# Mutating a nanobody against a bacterial YbbR-like domain-containing protein

Target sequence: MRVQTNDPDQPVTQIFVTANVLADIEVTPSLLRFGKDLSFAQVTVKSYVDAPVELREIRTDPHLKATVSAQAIPAHGEVVVSAELIKEKIPEFVKGHVGGLVEITTNLESMPTIHIPIWAQKP

Starting nanobody, numbered sequentially along the chain: QVQLVESGGGSVQAGGSLRLSCAASGSTSSLKTMAWFRQAPGKGREGVAVIQKSKTYADAVKGRFTISQDNAKNTLYLQMNSLKPEDTAMYYCAAASFYWFGDLDRLKYVAQYWGQGTQVTVSS

Backbone model:
Amino acid sequence: MRVQTNDPDQPVTQIFVTANVLADIEVTPSLLRFGKDLSFAQVTVKSYVDAPVELREIRTDPHLKATVSAQAIPAHGEVVVSAELIKEKIPEFVKGHVGGLVEITTNLESMPTIHIPIWAQKP
Amino acid sequence: QVQLVESGGGSVQAGGSLRLSCAASGSTSSLKTMAWFRQAPGKGREGVAVIQKSKTYADAVKGRFTISQDNAKNTLYLQMNSLKPEDTAMYYCAAASFYWFGDLDRLKYVAQYWGQGTQVTVSS
């Protein structure tokens, strides 16, 4: 993610450059968003690694179901992570929004688990 | 946006008590979940307690710590009793505009707002 500043003096700018260089995996958009009356969402997971990144186990909270489009991200390639909101598993007292997490374990030492947040408006 | 500011940290002998506060300002009416985390030197940030509709605690602090809030003052509290040296850590307030039903420790990956932390040091 990029952060913009109106200040031409540099301390924030130095921080941004360092952060961008360190990303091996990029999730776009950065979370799975289930808007009003939507029970399906997707993100793209892109790898900047020179070798395939194995996707092993998918874990989710009970109100979520998730799948991946392939069992590995190709070198410098991408996969799609798709998620479905299971409305019946959201407690009835919830008025408004519920969070959650999709976790995918990998063989990548720099990111052994990909954490994909979700944000859902209860229908 | 929401800003969170912790206070109430300090040094105390084992067996003592401290009360931490987290003042929330900004768009606070949207907040559904508030929590305390802690991080000891060289360790990962771990969940301590979360409050939304109900309260949930890490096993290590059950019976000793109490999370509460005062909605009129937009303030979250952590009452810490029977403190032990292993409770020494930087304590952080966190918040989200959604309800959370997952594990307390995993909330750190989805929390939207964080305070700067307040140090708690418990000497033997």

All structures and outcomes here are computed predictions, and none has been tested by experiment.

## F101L

Q: What happens when binder F101, in CDR3, becomes leucine?

A: F101L is predicted to be beneficial. The phenylalanine lies against target P91, F93, V94 and V98. Leucine keeps P91 and V98, gives up the other two and reaches target H63. A smaller, branched hydrophobic group may fit this largely nonpolar patch more comfortably. This variant becomes the parent sequence.

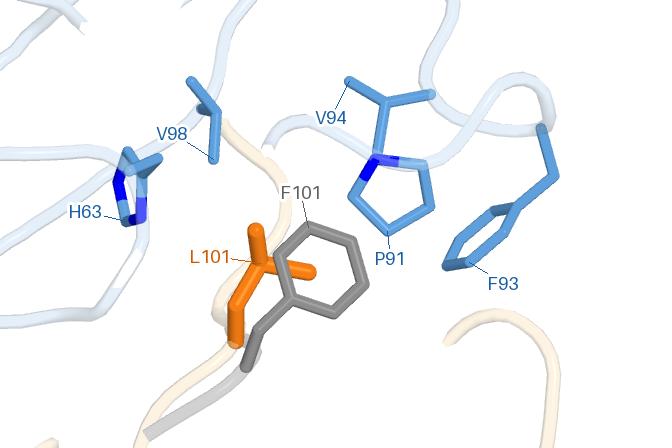
F101L with target H63, P91, F93, V94 and V98, showing the old side chain in gray, the new one in orange and target residues in blue. Only one of the repeated predictions is pictured each time, with dashes for its possible hydrogen bonds; only those that persist from model to model count as bonds in the text.

## S97D

Q: How does aspartate compare with serine at binder position 97, in CDR3?

A: The mutation is predicted to be beneficial. Serine only grazes target H97 and W119, whereas aspartate forms a backbone hydrogen bond to H97 and a hydrogen bond to W119. Its carboxylate is a good acceptor and probably helps anchor the loop. S97D joins the parent sequence.

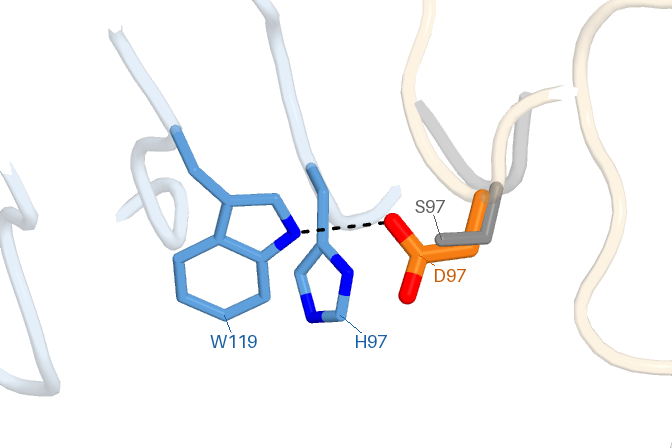
S97D with target H97 and W119.

## K53Y/D97T/F98G

Q: What follows from combining K53Y in CDR2 with D97T and F98G in CDR3?

A: The variant is predicted to be strongly deleterious and is dropped. Binder Y53 meets target F93 as lysine did, but T97 loses aspartate's hydrogen bonds, and G98 gives up the ring that covered target H97, V98, G99 and W119. Binder A96 and V110 gain contact with W119, apparently without compensating. The CDR3 losses are plausible causes, though neither is isolated.

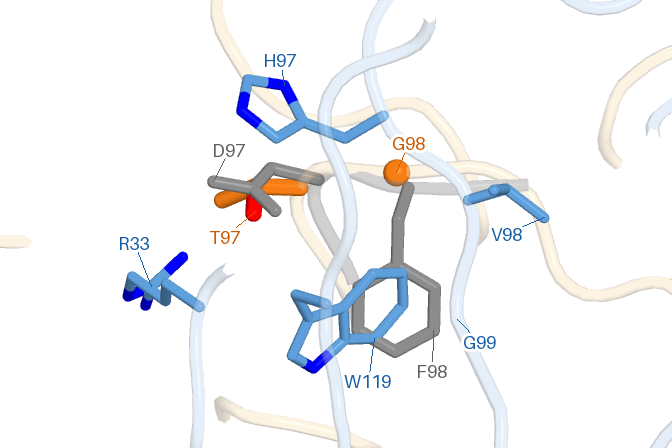
F98G and D97T with target R33, H97, V98, G99 and W119.

## W100F

Q: What does a smaller aromatic ring do at binder position 100, in CDR3?

A: W100F is predicted to be deleterious, so tryptophan stays. It spans target G99 and G100, while phenylalanine covers only G100. Glycines leave a strand's backbone exposed, and the broad indole probably covers that flat surface better.

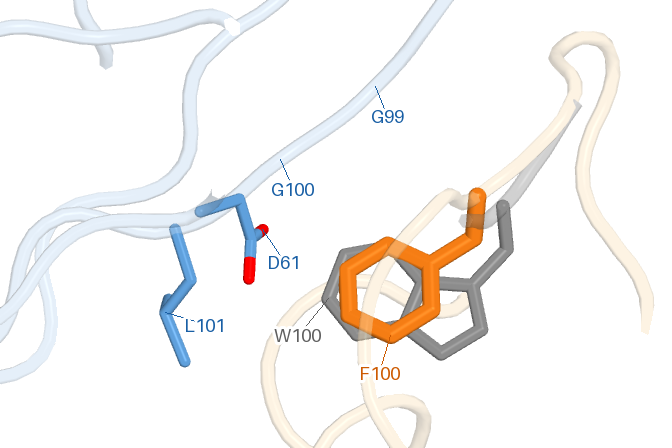
W100F with target D61, G99, G100 and L101.

## Y109S

Q: What if binder Y109, in CDR3, becomes serine?

A: The prediction is deleterious, and the parent sequence stands. Tyrosine rests against target P8, L101 and H115, whereas serine only brushes the last two. Binder D97 also loses its hydrogen bonds, and binder F98 leaves target W119. Although binder R106 gains a hydrogen bond to the target L101 backbone, removing the ring seems to unsettle the loop.

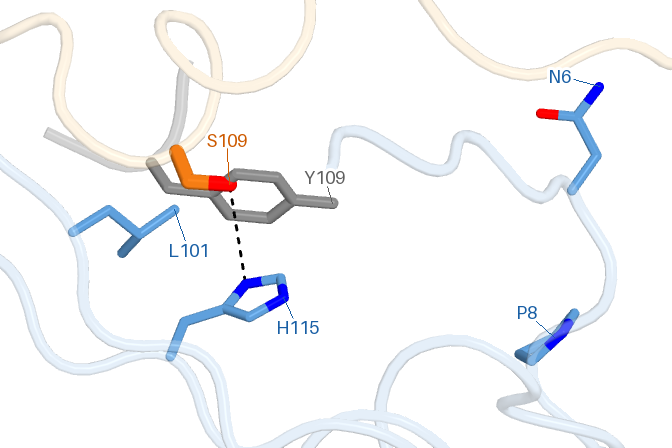
Y109S with target N6, P8, L101 and H115.

## V110A

Q: How does shortening binder V110, in CDR3, affect the design?

A: V110A is predicted to be neutral and is not adopted here. Valine touches target L101 and P117, while alanine only skims these and G100. The valine's nonpolar contacts apparently contribute little.

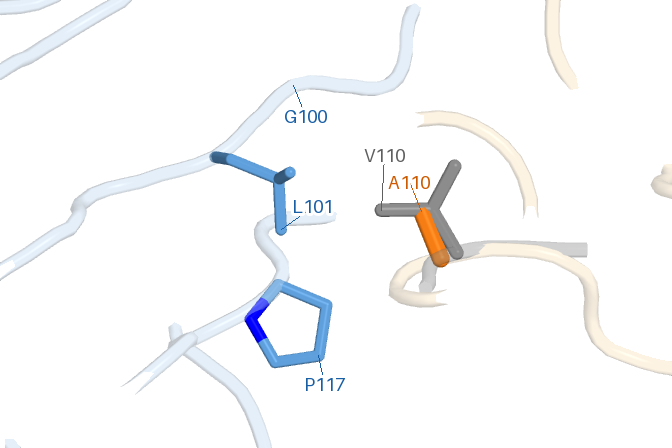
V110A with target G100, L101 and P117.

## D97E/F98M/L101V

Q: How do D97E, F98M and L101V act together in CDR3?

A: Together they are predicted to be strongly deleterious, and none is kept. The longer binder E97 loses the hydrogen bonds to target H97 and W119, binder M98 misses W119, and the shorter binder V101 no longer reaches target H63. Chemically similar replacements can still lose contacts, though the blame cannot be divided among them.

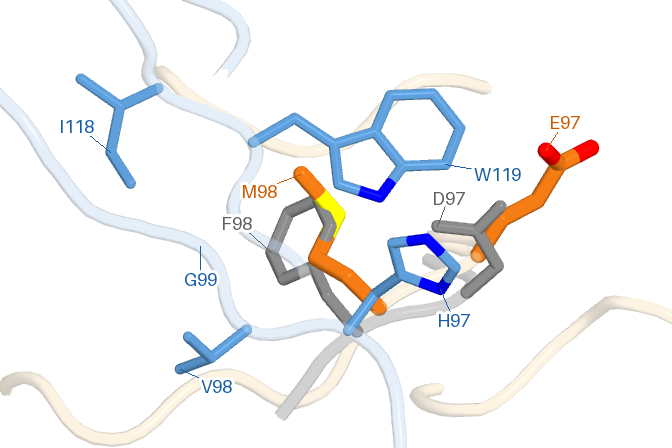
F98M and D97E with target H97, V98, G99, I118 and W119.

## R106L

Q: What is the effect of replacing binder R106, in CDR3, with leucine?

A: The effect is predicted to be neutral, and arginine remains. Leucine gives up the salt bridges to target D61 and E103 but still lies against target L101 and E103. Salt bridges often repay little more than the cost of shedding water, which may explain the tolerance.

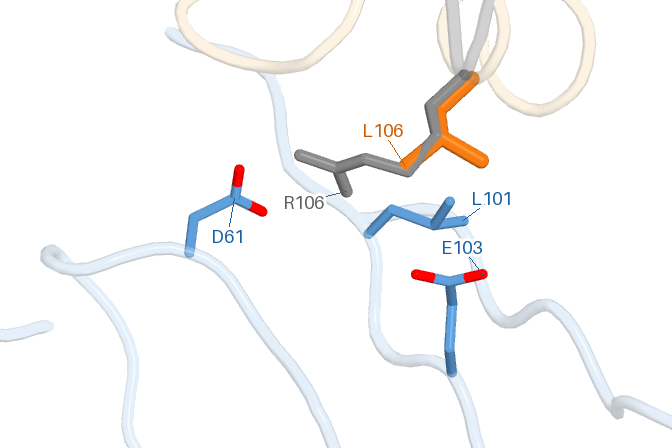
R106L with target D61, L101 and E103.

## Y99K

Q: How does lysine fare in place of binder Y99, in CDR3?

A: Y99K is predicted to be deleterious and is discarded. Backbone hydrogen bonds to the target backbone at H97 and G99 persist, but of tyrosine's contacts with target F93, V94 and K95, lysine keeps only V94. Binder K53 also leaves target F93, and binder L101 leaves target P91. The ring probably helps seat this target loop, and a positive charge near target K95 may be unwelcome.

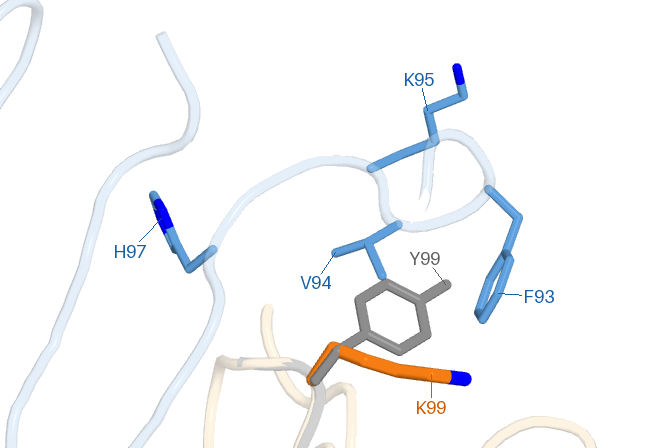
Y99K with target F93, V94, K95 and H97.

## T56Y/D97S/L101F

Q: What happens when T56Y in CDR2 accompanies D97S and L101F in CDR3?

A: This combination is predicted to be strongly deleterious and is set aside. Binder position 56 makes no lasting target contact with either residue. Binder S97 forfeits the hydrogen bonds, and binder F101 trades target H63 for F93 and V94. Undoing two beneficial mutations probably explains the decline, leaving T56Y's own effect unknown.

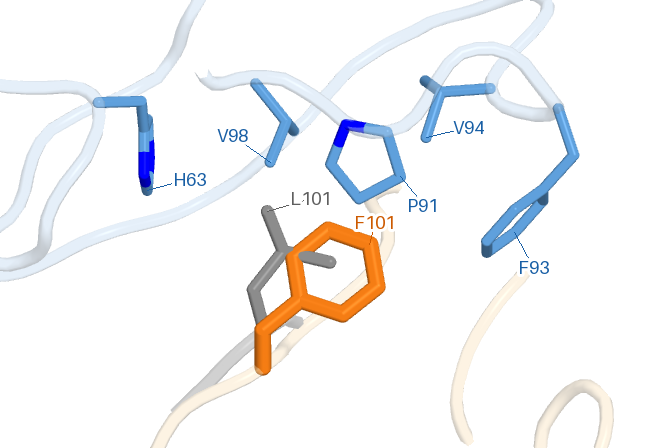
L101F with target H63, P91, F93, V94 and V98.

## Q52G/K53I/V110A

Q: What comes of Q52G and K53I in CDR2, combined with V110A in CDR3?

A: The variant is predicted to be beneficial and becomes the parent sequence. Binder position 52 stays out of regular contact, I53 takes over lysine's contact with target F93, and A110 again only skims the target. Binder Y99 exchanges target F93 for G96, and binder D97 loses its backbone hydrogen bond to target H97.

Because V110A alone is neutral, the CDR2 pair probably matters. Isoleucine may suit the aromatic F93 better than charged lysine does, but its effect cannot be separated from the glycine's.

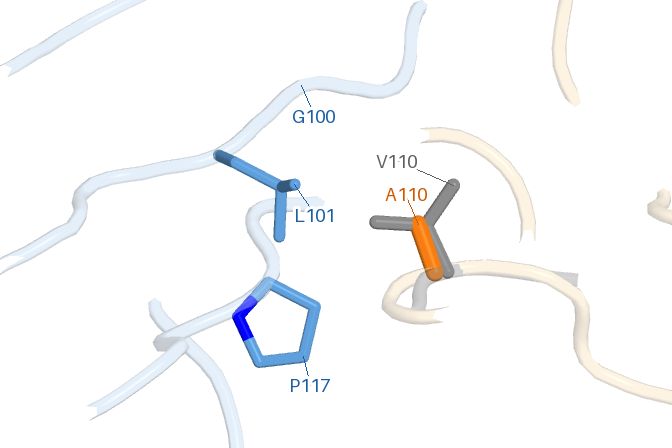
V110A with target G100, L101 and P117.

## F98Y/L101F/Y109F

Q: How does the design respond to F98Y, L101F and Y109F in CDR3?

A: The set is predicted to be strongly deleterious, leaving the parent sequence unchanged. Binder Y98 retains phenylalanine's partners, binder F109 adds target P8, and binder F101 swaps target H63 for I90 and V94. Reversing the beneficial F101L may contribute, but the contacts do not explain so large a decline.

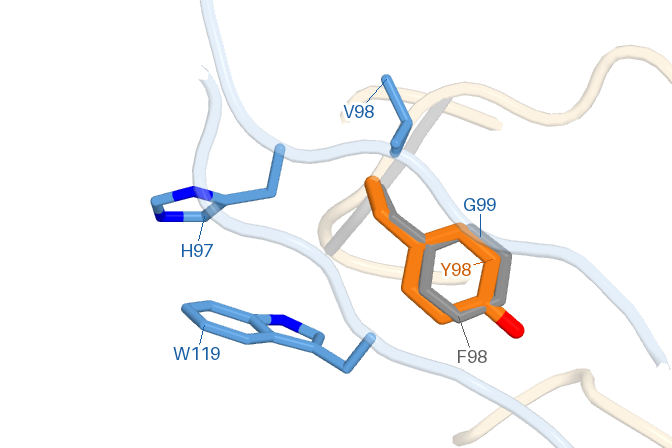
F98Y with target H97, V98, G99 and W119.

## F98Q

Q: What does glutamine do at binder position 98, in CDR3?

A: F98Q is predicted to be strongly deleterious and is rejected. Glutamine still touches target H97, V98, G99 and W119, but binder D97 loses its hydrogen bond to W119, and binder W100 loses contact with target L101. A flexible, polar amide probably cannot replace a rigid, nonpolar ring here, even with the same neighbours.

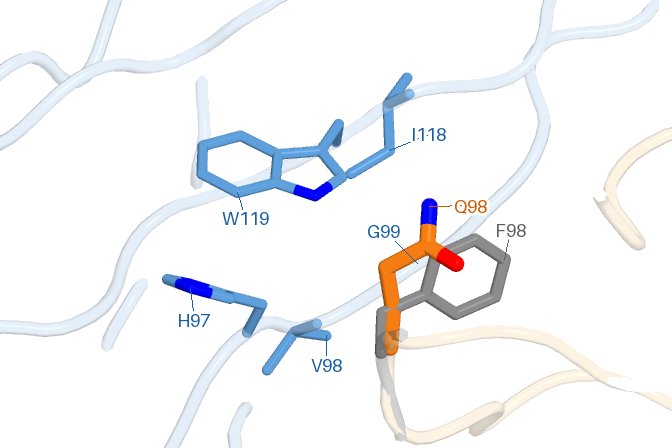
F98Q with target H97, V98, G99, I118 and W119.

## Y109W

Q: How does tryptophan compare with tyrosine at binder position 109?

A: The exchange is predicted to be neutral, so tyrosine stays. Both rings lie against target L101 and H115, and the larger one finds no new partner.

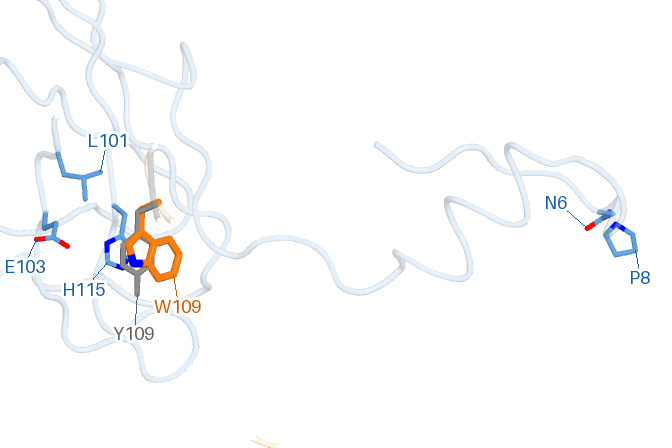
Y109W with target N6, P8, L101, E103 and H115.

## Q112F

Q: What results from turning binder Q112, late in CDR3, into phenylalanine?

A: The result is predicted to be deleterious, and glutamine is retained. It lightly touches target W119, while phenylalanine makes no consistent target contact. That small change explains little, though an unpartnered hydrophobic ring may be a liability.

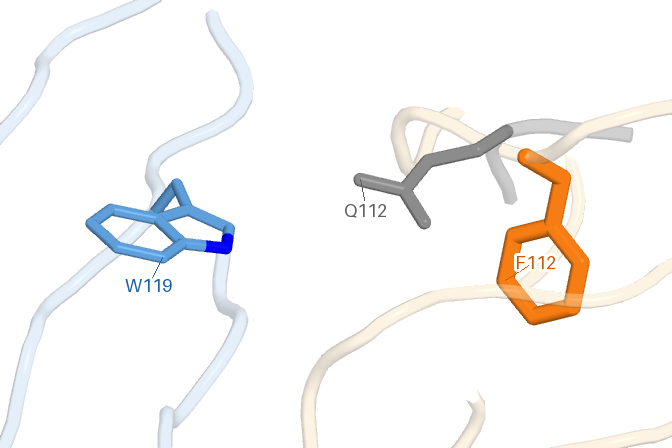
Q112F with target W119.

## Y109M

Q: What happens with methionine at binder position 109?

A: Y109M is predicted to be strongly deleterious and is not carried forward. Methionine keeps target L101 and H115 and adds P8, so the contacts do not account for the outcome. Since tryptophan is tolerated and serine is not, a flat ring may matter, although it is unclear why methionine's penalty exceeds serine's.

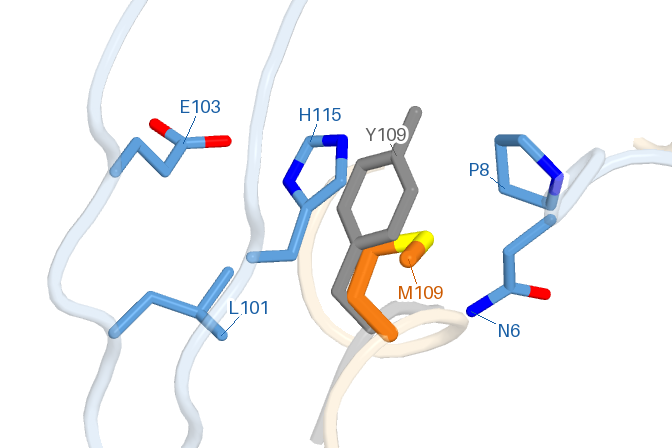
Y109M with target N6, P8, L101, E103 and H115.

## G102F

Q: What does adding a ring at binder G102, in CDR3, do?

A: G102F is predicted to be neutral, and the parent sequence keeps glycine. Where glycine grazes target D61, phenylalanine lies against target D61, P62 and H63. Meanwhile binder L101 trades target V98 for V94, a rearrangement that may offset the added contact.

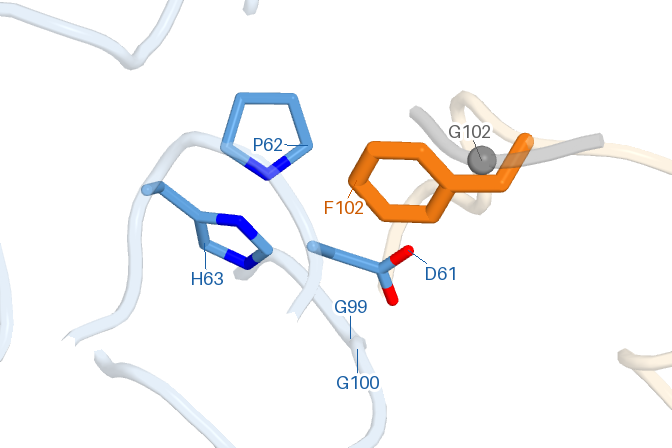
G102F with target D61, P62, H63, G99 and G100.

## The resulting design

The best design carries Q52G/K53I/S97D/F101L/V110A. It is predicted to be a large improvement on the start, with a confidently modelled interface.

Final sequence: QVQLVESGGGSVQAGGSLRLSCAASGSTSSLKTMAWFRQAPGKGREGVAVIGISKTYADAVKGRFTISQDNAKNTLYLQMNSLKPEDTAMYYCAAADFYWLGDLDRLKYAAQYWGQGTQVTVSS

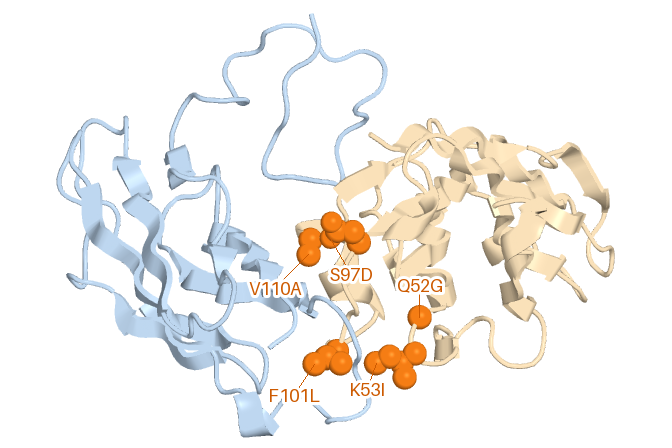
The final complex, with the target in pale blue, the binder in pale orange and side chains that differ from the start as orange spheres.

## What this target wants from a binder

The predictions favor an interface carried by binder positions 97 to 101, lying along target H97 to G100. They favor aspartate at 97 to hydrogen-bond with target W119, and phenylalanine at 98 beside it. Binder 99 pairs its backbone with the target's and does better as tyrosine than lysine. Tryptophan at 100 covers the target's glycines, and leucine at 101 fits against target H63, P91 and V98.

Further out, they favor tyrosine or tryptophan at binder 109, against target L101 and H115. Binder I53 against target F93 is supported only together with G52 and A110. Binder positions 102, 106 and 110 tolerate the single mutations tried.

The predictions argue against glutamine at binder 98, lysine at 99, a smaller ring at 100, a return to phenylalanine at 101, serine or methionine at 109, and phenylalanine at 112. On this surface, the shape and chemistry of a side chain appear to matter more than how many target residues it touches.